The target is the S-adenosylmethionine decarboxylase proenzyme from the TACK group.

Target sequence: MYSQIQVGRAVGRHVYGNLYECSESILSSPEYLKEIVIKAVEVARAKLCQVCAYSVEDYVAAIAIVMESHIAIHAWPKYGYATVDVYTCGNTDAEAAFDFIVEKLKPKRFTKYSVDRSNS

Starting minibinder: SELRRIYRADLARELAALERQRPQFASEREYLDQVIALHASQATHFLVTGGRGLAFTPDGRPNEAAWAEILPDAAPDVRRALERLERS

A model of the two together, with the target as the first chain:
């Protein structure tokens, strides 16, 4: 992968992945997932602007808004499946925040991708 | 609603592009993960950028109607992908 960024401005880092075989009880709690994304903001050294959670049927989401980006968990508890997006910029640690979320959700298997994004 | 239609058109374009890339994935599991992730990331991006005033109430809480319109839990693609991932 190649980068053409040379202008010295902050670029976002997007660390994301899919989590498998999480506990249904862990994924079923919007309050717990909300707590997790709030703490993930601290781990990333980002600045929390807003946080919300939503739950309907077999779906839970928790989204923390950080400046111009976000940390998000989307979960389907009966499937033990979740997606995680950590998108932060500036002097932040998106990889640490992603790893923290994985530790708390305790998947038996997961994927992790880390990408520099410019103005996206 | 008109915003839902615009959002769904953008999502459909991204899904079509992803479908064309399907042979490049190492497994069906990787492809299905990307289908679900695309639904999730597009919905999140729409909500985080304000959804043209639909995503949050003035006090910063989720607008339940807007979330219900665009969140991925009811999308046929997402349910189909989850079912197939369960078998893989």
């Amino acid at each position: 992968m190649y980068s053409q960024i040379q202008v010295g401005r902050a670029v976002g880092r997007h660390v994301y992945g899919n989590l498998y075989e999480c506990s249904e009880s862990i994924l079923s709690s919007p309050e717990y997932l909300k707590e997790i994304v709030i703490k993930a903001v601290e781990v990333a050294r980002a600045k929390l602007c807003q946080v919300c959670a939503y739950s309907v049927e077999d779906y839970v989401a928790a989204i923390a808004i950080v400046m111009e980006s976000h940390i998000a968990i989307h979960a389907w508890p009966k499937y033990g499946y979740a997606t995680v997006d950590v998108y932060t910029c500036g002097n932040t640690d998106a990889e640490a925040a992603f790893d923290f979320i994985v530790e708390k959700l305790k998947p038996k298997r997961f994927t992790k991708y880390s990408v520099d994004r410019s103005n996206s | 609603s008109e915003l839902r239609r615009i959002y769904r058109a953008d999502l459909a374009r991204e899904l079509a592009a992803l479908e064309r890339q399907r042979p490049q994935f190492a497994s069906e599991r990787e492809y299905l993960d990307q289908v679900i992730a695309l639904h999730a990331s597009q919905a999140t991006h729409f909500l985080v950028t304000g959804g043209r005033g639909l995503a949050f109430t003035p006090d910063g809480r989720p607008n339940e109607a807007a979330w219900a319109e665009i969140l991925p839990d009811a999308a046929p693609d997402v349910r189909r992908a989850l079912e197939r991932l369960e078998r893989s």

All structures and outcomes described here are computed predictions, and none has been checked by experiment.

## Step 1: Thr49

Glutamine in place of the binder's Thr49 is a predicted loss for binding relative to the starting design, our first baseline. Threonine has no steady contact with the target. The longer glutamine only grazes target Glu68, and the binder shifts position. So faint a contact does not explain the loss.

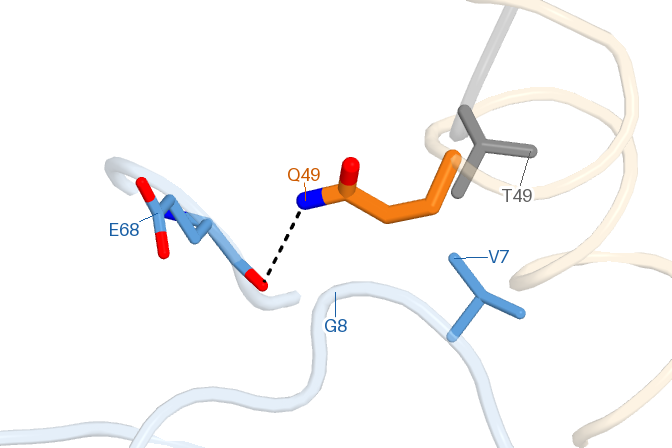
Glutamine (orange) in place of binder Thr49 (gray), with target Val7, Gly8 and Glu68 in blue. In every panel, a dashed line is a polar contact in that particular model; only those that persist from model to model count as bonds in the text.

## Step 2: Asp33

With leucine in place of binder Asp33, the modelled complex appears less stable than the baseline. Aspartate forms hydrogen bonds to target Asn18, Tyr20 and Tyr81. Leucine rests against the two tyrosines, but its side chain cannot form hydrogen bonds, and the packing probably fails to make up for them.

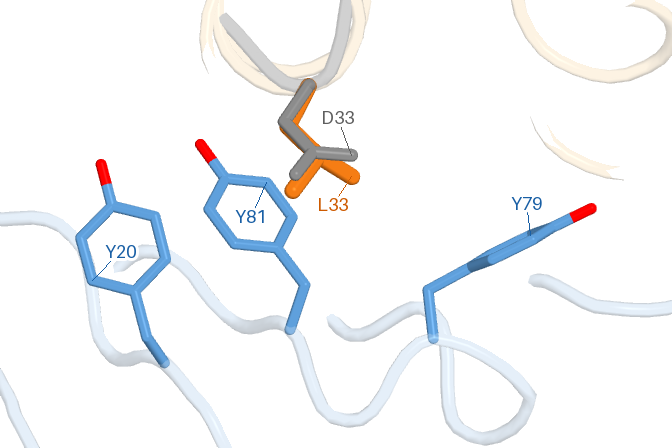
Leucine in place of binder Asp33, the old binder overlaid on the new pose, with target Tyr20, Tyr79 and Tyr81.

## Step 3: Arg29

Putting glutamate in place of binder Arg29 is expected to weaken binding. Arginine lies near target Arg109, so reversing the charge removes a possible repulsion, but glutamate finds no steady partner. The binder moves: its Gln34 gains a hydrogen bond to target Tyr16, while its Asp33 and Ile36 lose contacts with target Tyr20, Tyr81 and Trp76. These losses may outweigh the electrostatic relief.

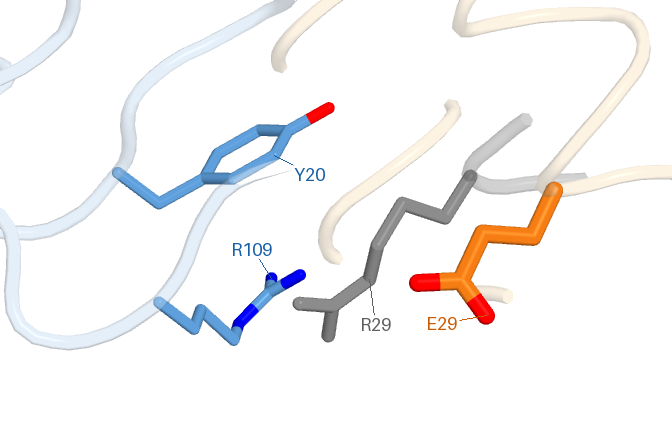
Glutamate in place of binder Arg29, with target Tyr20 and Arg109.

## Step 4: Asp33

Methionine in place of binder Asp33 is a computed loss for binding. Like leucine, it lies against target Tyr20 and Tyr81 and gives up aspartate's hydrogen bonds, this time with a change of pose. The two replacements suggest that this patch of amide and hydroxyl groups prefers a polar partner.

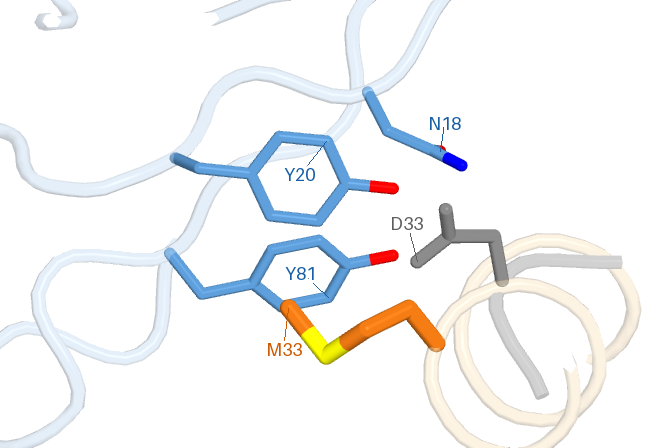
Methionine in place of binder Asp33, with target Asn18, Tyr20 and Tyr81.

## Step 5: Gln34

Carrying methionine in place of binder Gln34, the predicted complex appears less stable than the baseline. Glutamine brushes target Tyr16 and Tyr113, whereas methionine settles against Tyr113 alone. Next door, binder Asp33 loses its packing with target Asn18 and its hydrogen bond to Tyr81, which may cost more than the new contact returns.

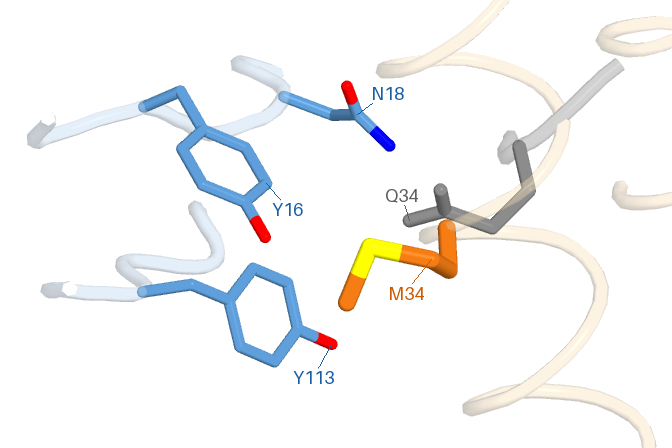
Methionine in place of binder Gln34, with target Tyr16, Asn18 and Tyr113.

## Step 6: Leu82

Aspartate in place of Leu82, in the binder's third helix, is expected to make binding much weaker. Leucine nestles among target Trp76, Tyr79 and Tyr81. Aspartate keeps none of these contacts and scarcely reaches target Tyr20, while the binder shifts and loses contacts along its second helix too. The likely lesson is that this aromatic cluster needs a hydrophobic partner, since a short, charged side chain is costly to withdraw from water.

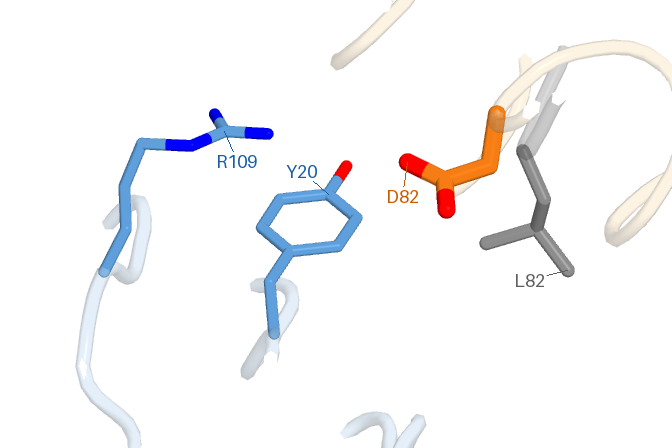
Aspartate in place of binder Leu82, the old binder overlaid on the new pose, with target Tyr20 and Arg109.

## Step 7: Trp67

Phenylalanine in place of binder Trp67 is a predicted loss for binding. From the third helix, tryptophan spans target Cys52, Tyr54 and Ile63. The smaller ring retains only Ile63, and the binder resettles, trading contacts along its second helix. Aromatic character alone seems insufficient here, and the breadth of the indole probably matters.

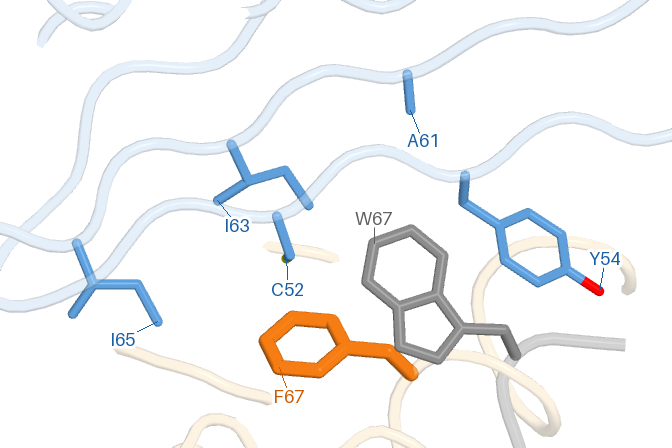
Phenylalanine in place of binder Trp67, with target Cys52, Tyr54, Ala61, Ile63 and Ile65.

## Step 8: Pro72

With glutamate in place of binder Pro72, the modelled complex appears more stable than the baseline. Proline touches target Tyr59, while glutamate lies along target Tyr54 and forms a hydrogen bond to it. The pose adjusts, so that binder Gln34 bonds to target Tyr16 and binder Asp33 releases target Tyr81. The new hydrogen bonds may explain the gain, as may removing a proline from the third helix, since proline lacks a backbone NH. This design becomes the baseline.

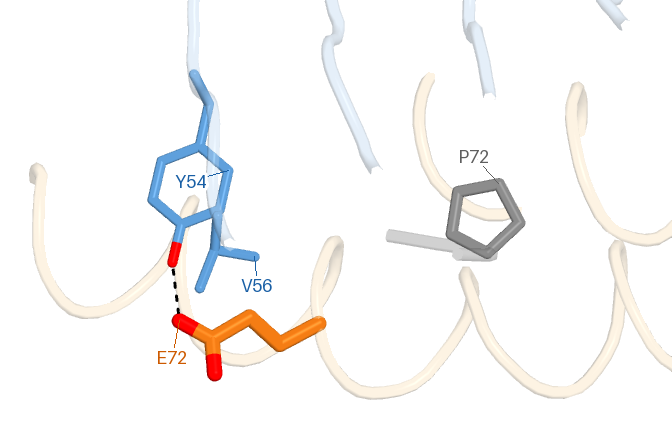
Glutamate in place of binder Pro72, the old binder overlaid on the new pose, with target Tyr54 and Val56.

## Step 9: Ala40

Introducing tyrosine in place of binder Ala40 is predicted to weaken binding greatly. Alanine, on the second helix, fits against target Thr83. Tyrosine reaches target Tyr59, His74 and Trp76, but binder Ile36, Ala75 and Arg79 each lose a contact. A large ring in the middle of the interface probably props the surfaces apart.

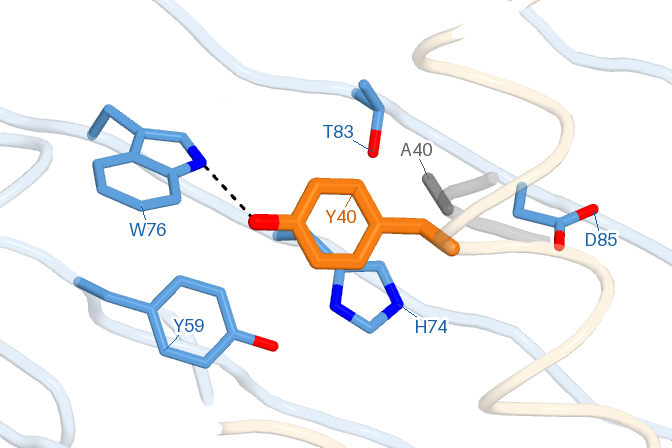
Tyrosine in place of binder Ala40, with target Tyr59, His74, Trp76, Thr83 and Asp85.

## Step 10: Glu83

Methionine in place of binder Glu83 is computed to be about neutral for binding. Glutamate, on the third helix, only skims target Tyr79, whereas methionine lies against both Tyr79 and Tyr81. The added packing brings no clear benefit, for reasons the contacts do not reveal, and the baseline keeps Glu83.

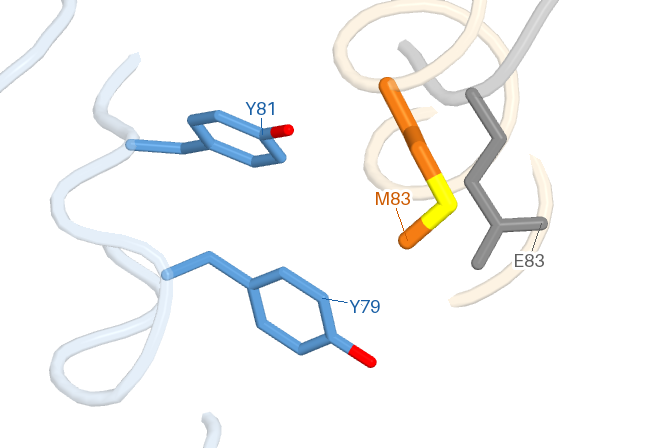
Methionine in place of binder Glu83, with target Tyr79 and Tyr81.

## Step 11: Ile36

Carrying alanine in place of binder Ile36, the predicted complex appears more stable than the baseline. Isoleucine rests against target Asn18, which alanine hardly reaches. Binder Leu82 now meets that asparagine, and binder Glu83 meets target Tyr81. Trimming a side chain on the second helix plausibly lets the third sit closer. Ala36 joins Glu72 in the baseline.

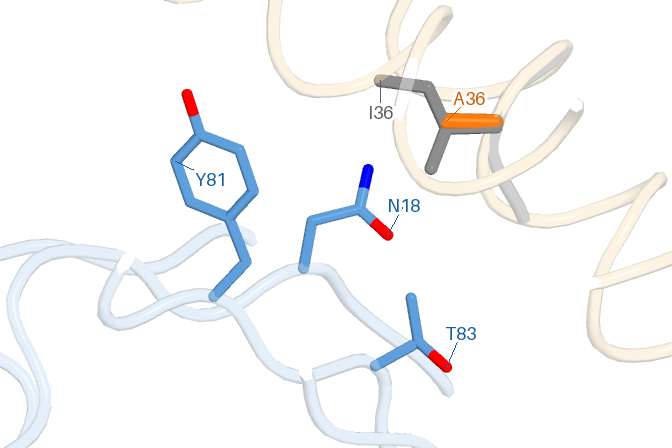
Alanine in place of binder Ile36, with target Asn18, Tyr81 and Thr83.

## Step 12: Arg79

Glutamate in place of binder Arg79 is expected to make little difference to binding. The long arginine lies across target Trp76, Tyr79 and Tyr81. Glutamate gives up Tyr81 but adds a hydrogen bond to Trp76. Elsewhere in the binder, Asp33 gains hydrogen bonds while Leu82 and Glu83 lose packing. The changes seem to cancel, and Arg79 stays.

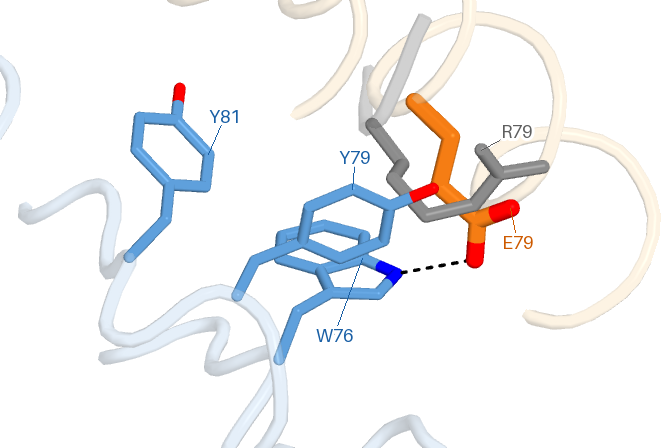
Glutamate in place of binder Arg79, with target Trp76, Tyr79 and Tyr81.

## Step 13: Gln34

Histidine in place of binder Gln34 is a predicted gain for binding. It preserves glutamine's hydrogen bond and packing with target Tyr16 and also lies against Tyr113. Binder Glu30 now meets target Tyr113 as well, although binder Asp33 loses some contacts. Histidine probably suits this pair of tyrosines because it combines a flat ring with a polar group, which methionine does not. His34 enters the baseline.

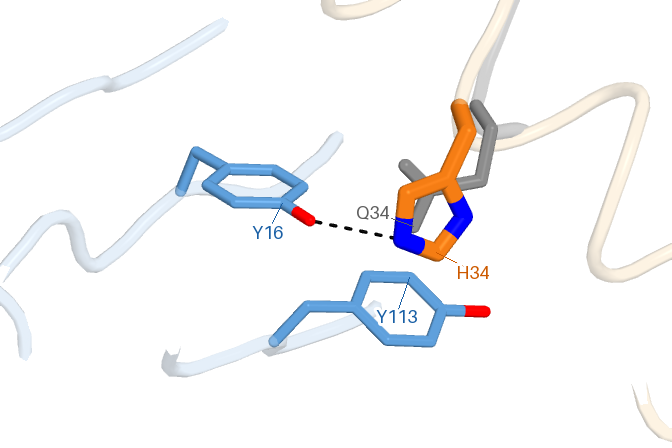
Histidine in place of binder Gln34, with target Tyr16 and Tyr113.

## Step 14: Glu83

With tyrosine in place of binder Glu83, the modelled complex appears about as stable as the baseline. Either side chain rests on target Tyr81, and the other contacts hold. Together with the methionine result, this suggests a tolerant position. Glu83 is retained.

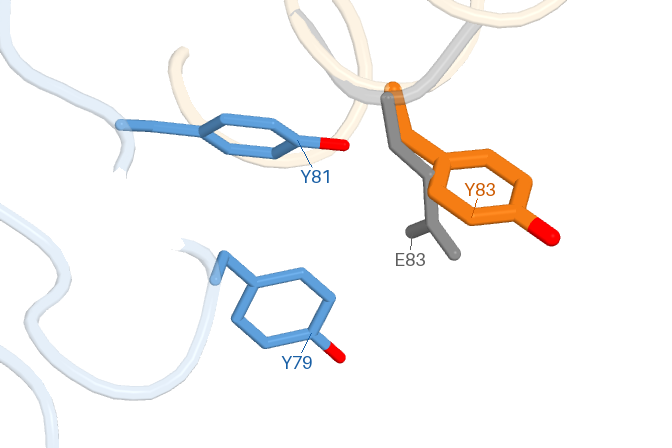
Tyrosine in place of binder Glu83, with target Tyr79 and Tyr81.

## Step 15: Glu30

Putting phenylalanine in place of binder Glu30 is expected to weaken binding. Glutamate lies against target Tyr113, but phenylalanine makes only glancing contact, and new contacts at binder His45 and Leu71 apparently do not compensate. Aromatic rings pack well only in a suitable geometry, which this spot on the second helix may not offer.

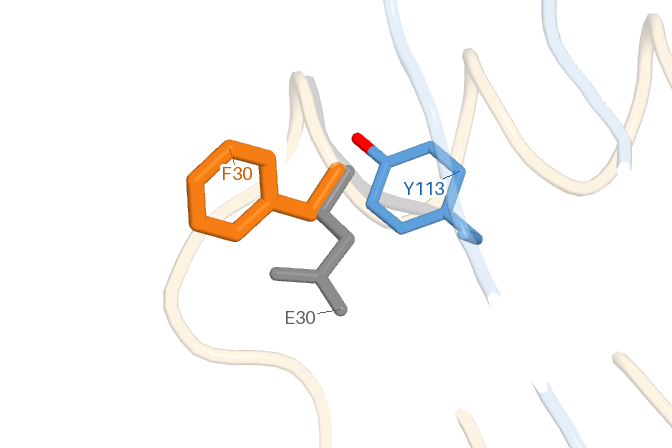
Phenylalanine in place of binder Glu30, with target Tyr113.

## Step 16: His34

Threonine in place of binder His34 is a large predicted loss for binding. A hydrogen bond to target Tyr16 survives, but the packing against Tyr16 and Tyr113 disappears, and binder Arg79 loses touch with target Tyr81. Methionine offers packing alone and threonine a hydrogen bond alone, so we infer that position 34 needs both.

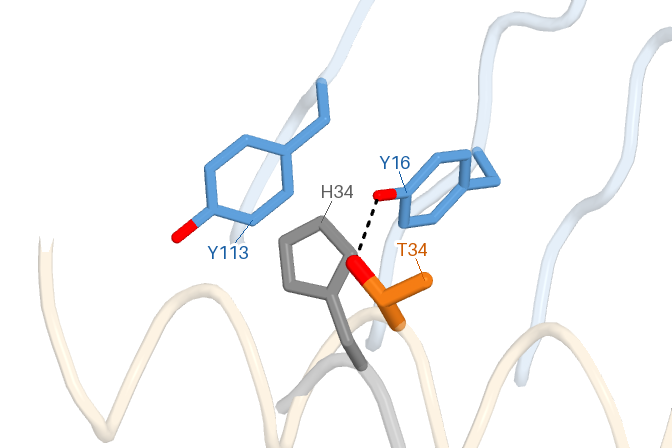
Threonine in place of binder His34, with target Tyr16 and Tyr113.

## Step 17: Ala36

Carrying leucine in place of binder Ala36, the computed complex appears far less stable than the baseline. Leucine reaches target Asn18, Tyr20 and Tyr81, where alanine only grazes Asn18, and binder Asp33 gains hydrogen bonds. However, the pose changes, and binder Ala37, Ala40 and Thr44 lose their packing with target Tyr16, His74 and Ala72, respectively. As with isoleucine, bulk here seems to spoil the fit elsewhere.

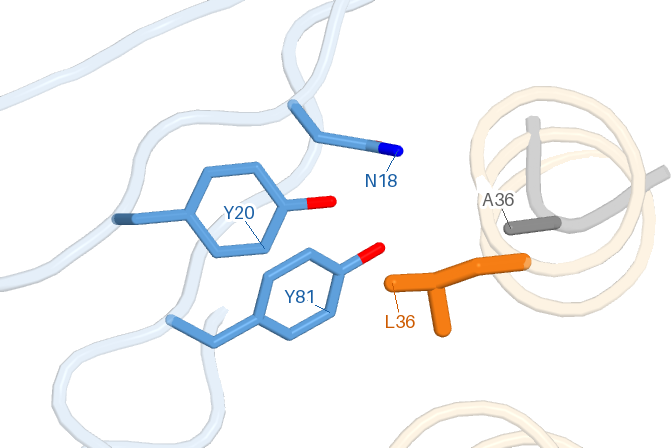
Leucine in place of binder Ala36, with target Asn18, Tyr20 and Tyr81.

## The design and its interface

The best design is the baseline from step 13, with glutamate in place of Pro72, alanine in place of Ile36 and histidine in place of Gln34. It is predicted to bind far better than the starting design, and its interface is modelled with confidence.

Final sequence: SELRRIYRADLARELAALERQRPQFASEREYLDHVAALHASQATHFLVTGGRGLAFTPDGRPNEAAWAEILEDAAPDVRRALERLERS

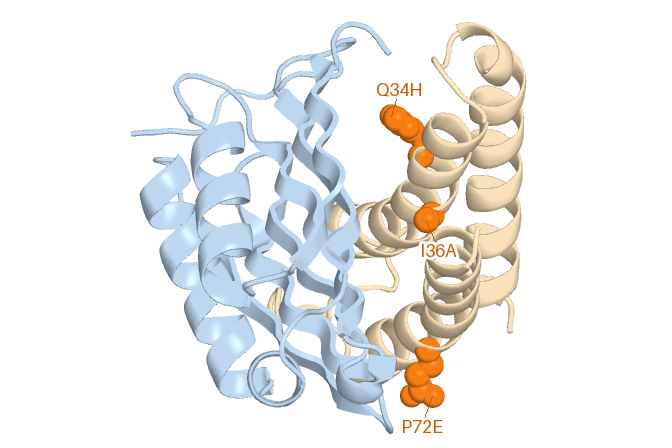
The whole final complex, with the target pale blue, the binder pale orange, and binder His34, Ala36 and Glu72 as orange spheres.

The predictions favor two helices seated closely on the target's aromatic-rich strands. On the binder's second helix, they favor a polar residue such as aspartate at 33, and histidine at 34 to bond with target Tyr16 while packing against Tyr113. Alanine is preferred at 36 and 40, and Arg29, Glu30 and Thr49 fare better than the single alternative tried at each. Binder Thr44 and Val48, which were never varied, cover the area around target Ile63, Ile65 and His70.

On the third helix, the predictions favor a broad tryptophan at 67, glutamate at 72 to bond with target Tyr54, and a hydrophobic leucine at 82 against target Trp76 and Tyr81. Binder positions 79 and 83 tolerate the replacements tried. The changes most clearly to avoid are bulk at 36 or 40, a short side chain at 34 that cannot pack, and a negative charge at 82. Extra contacts at one position are no guarantee of a better prediction, so judge each replacement by the fit of the whole interface.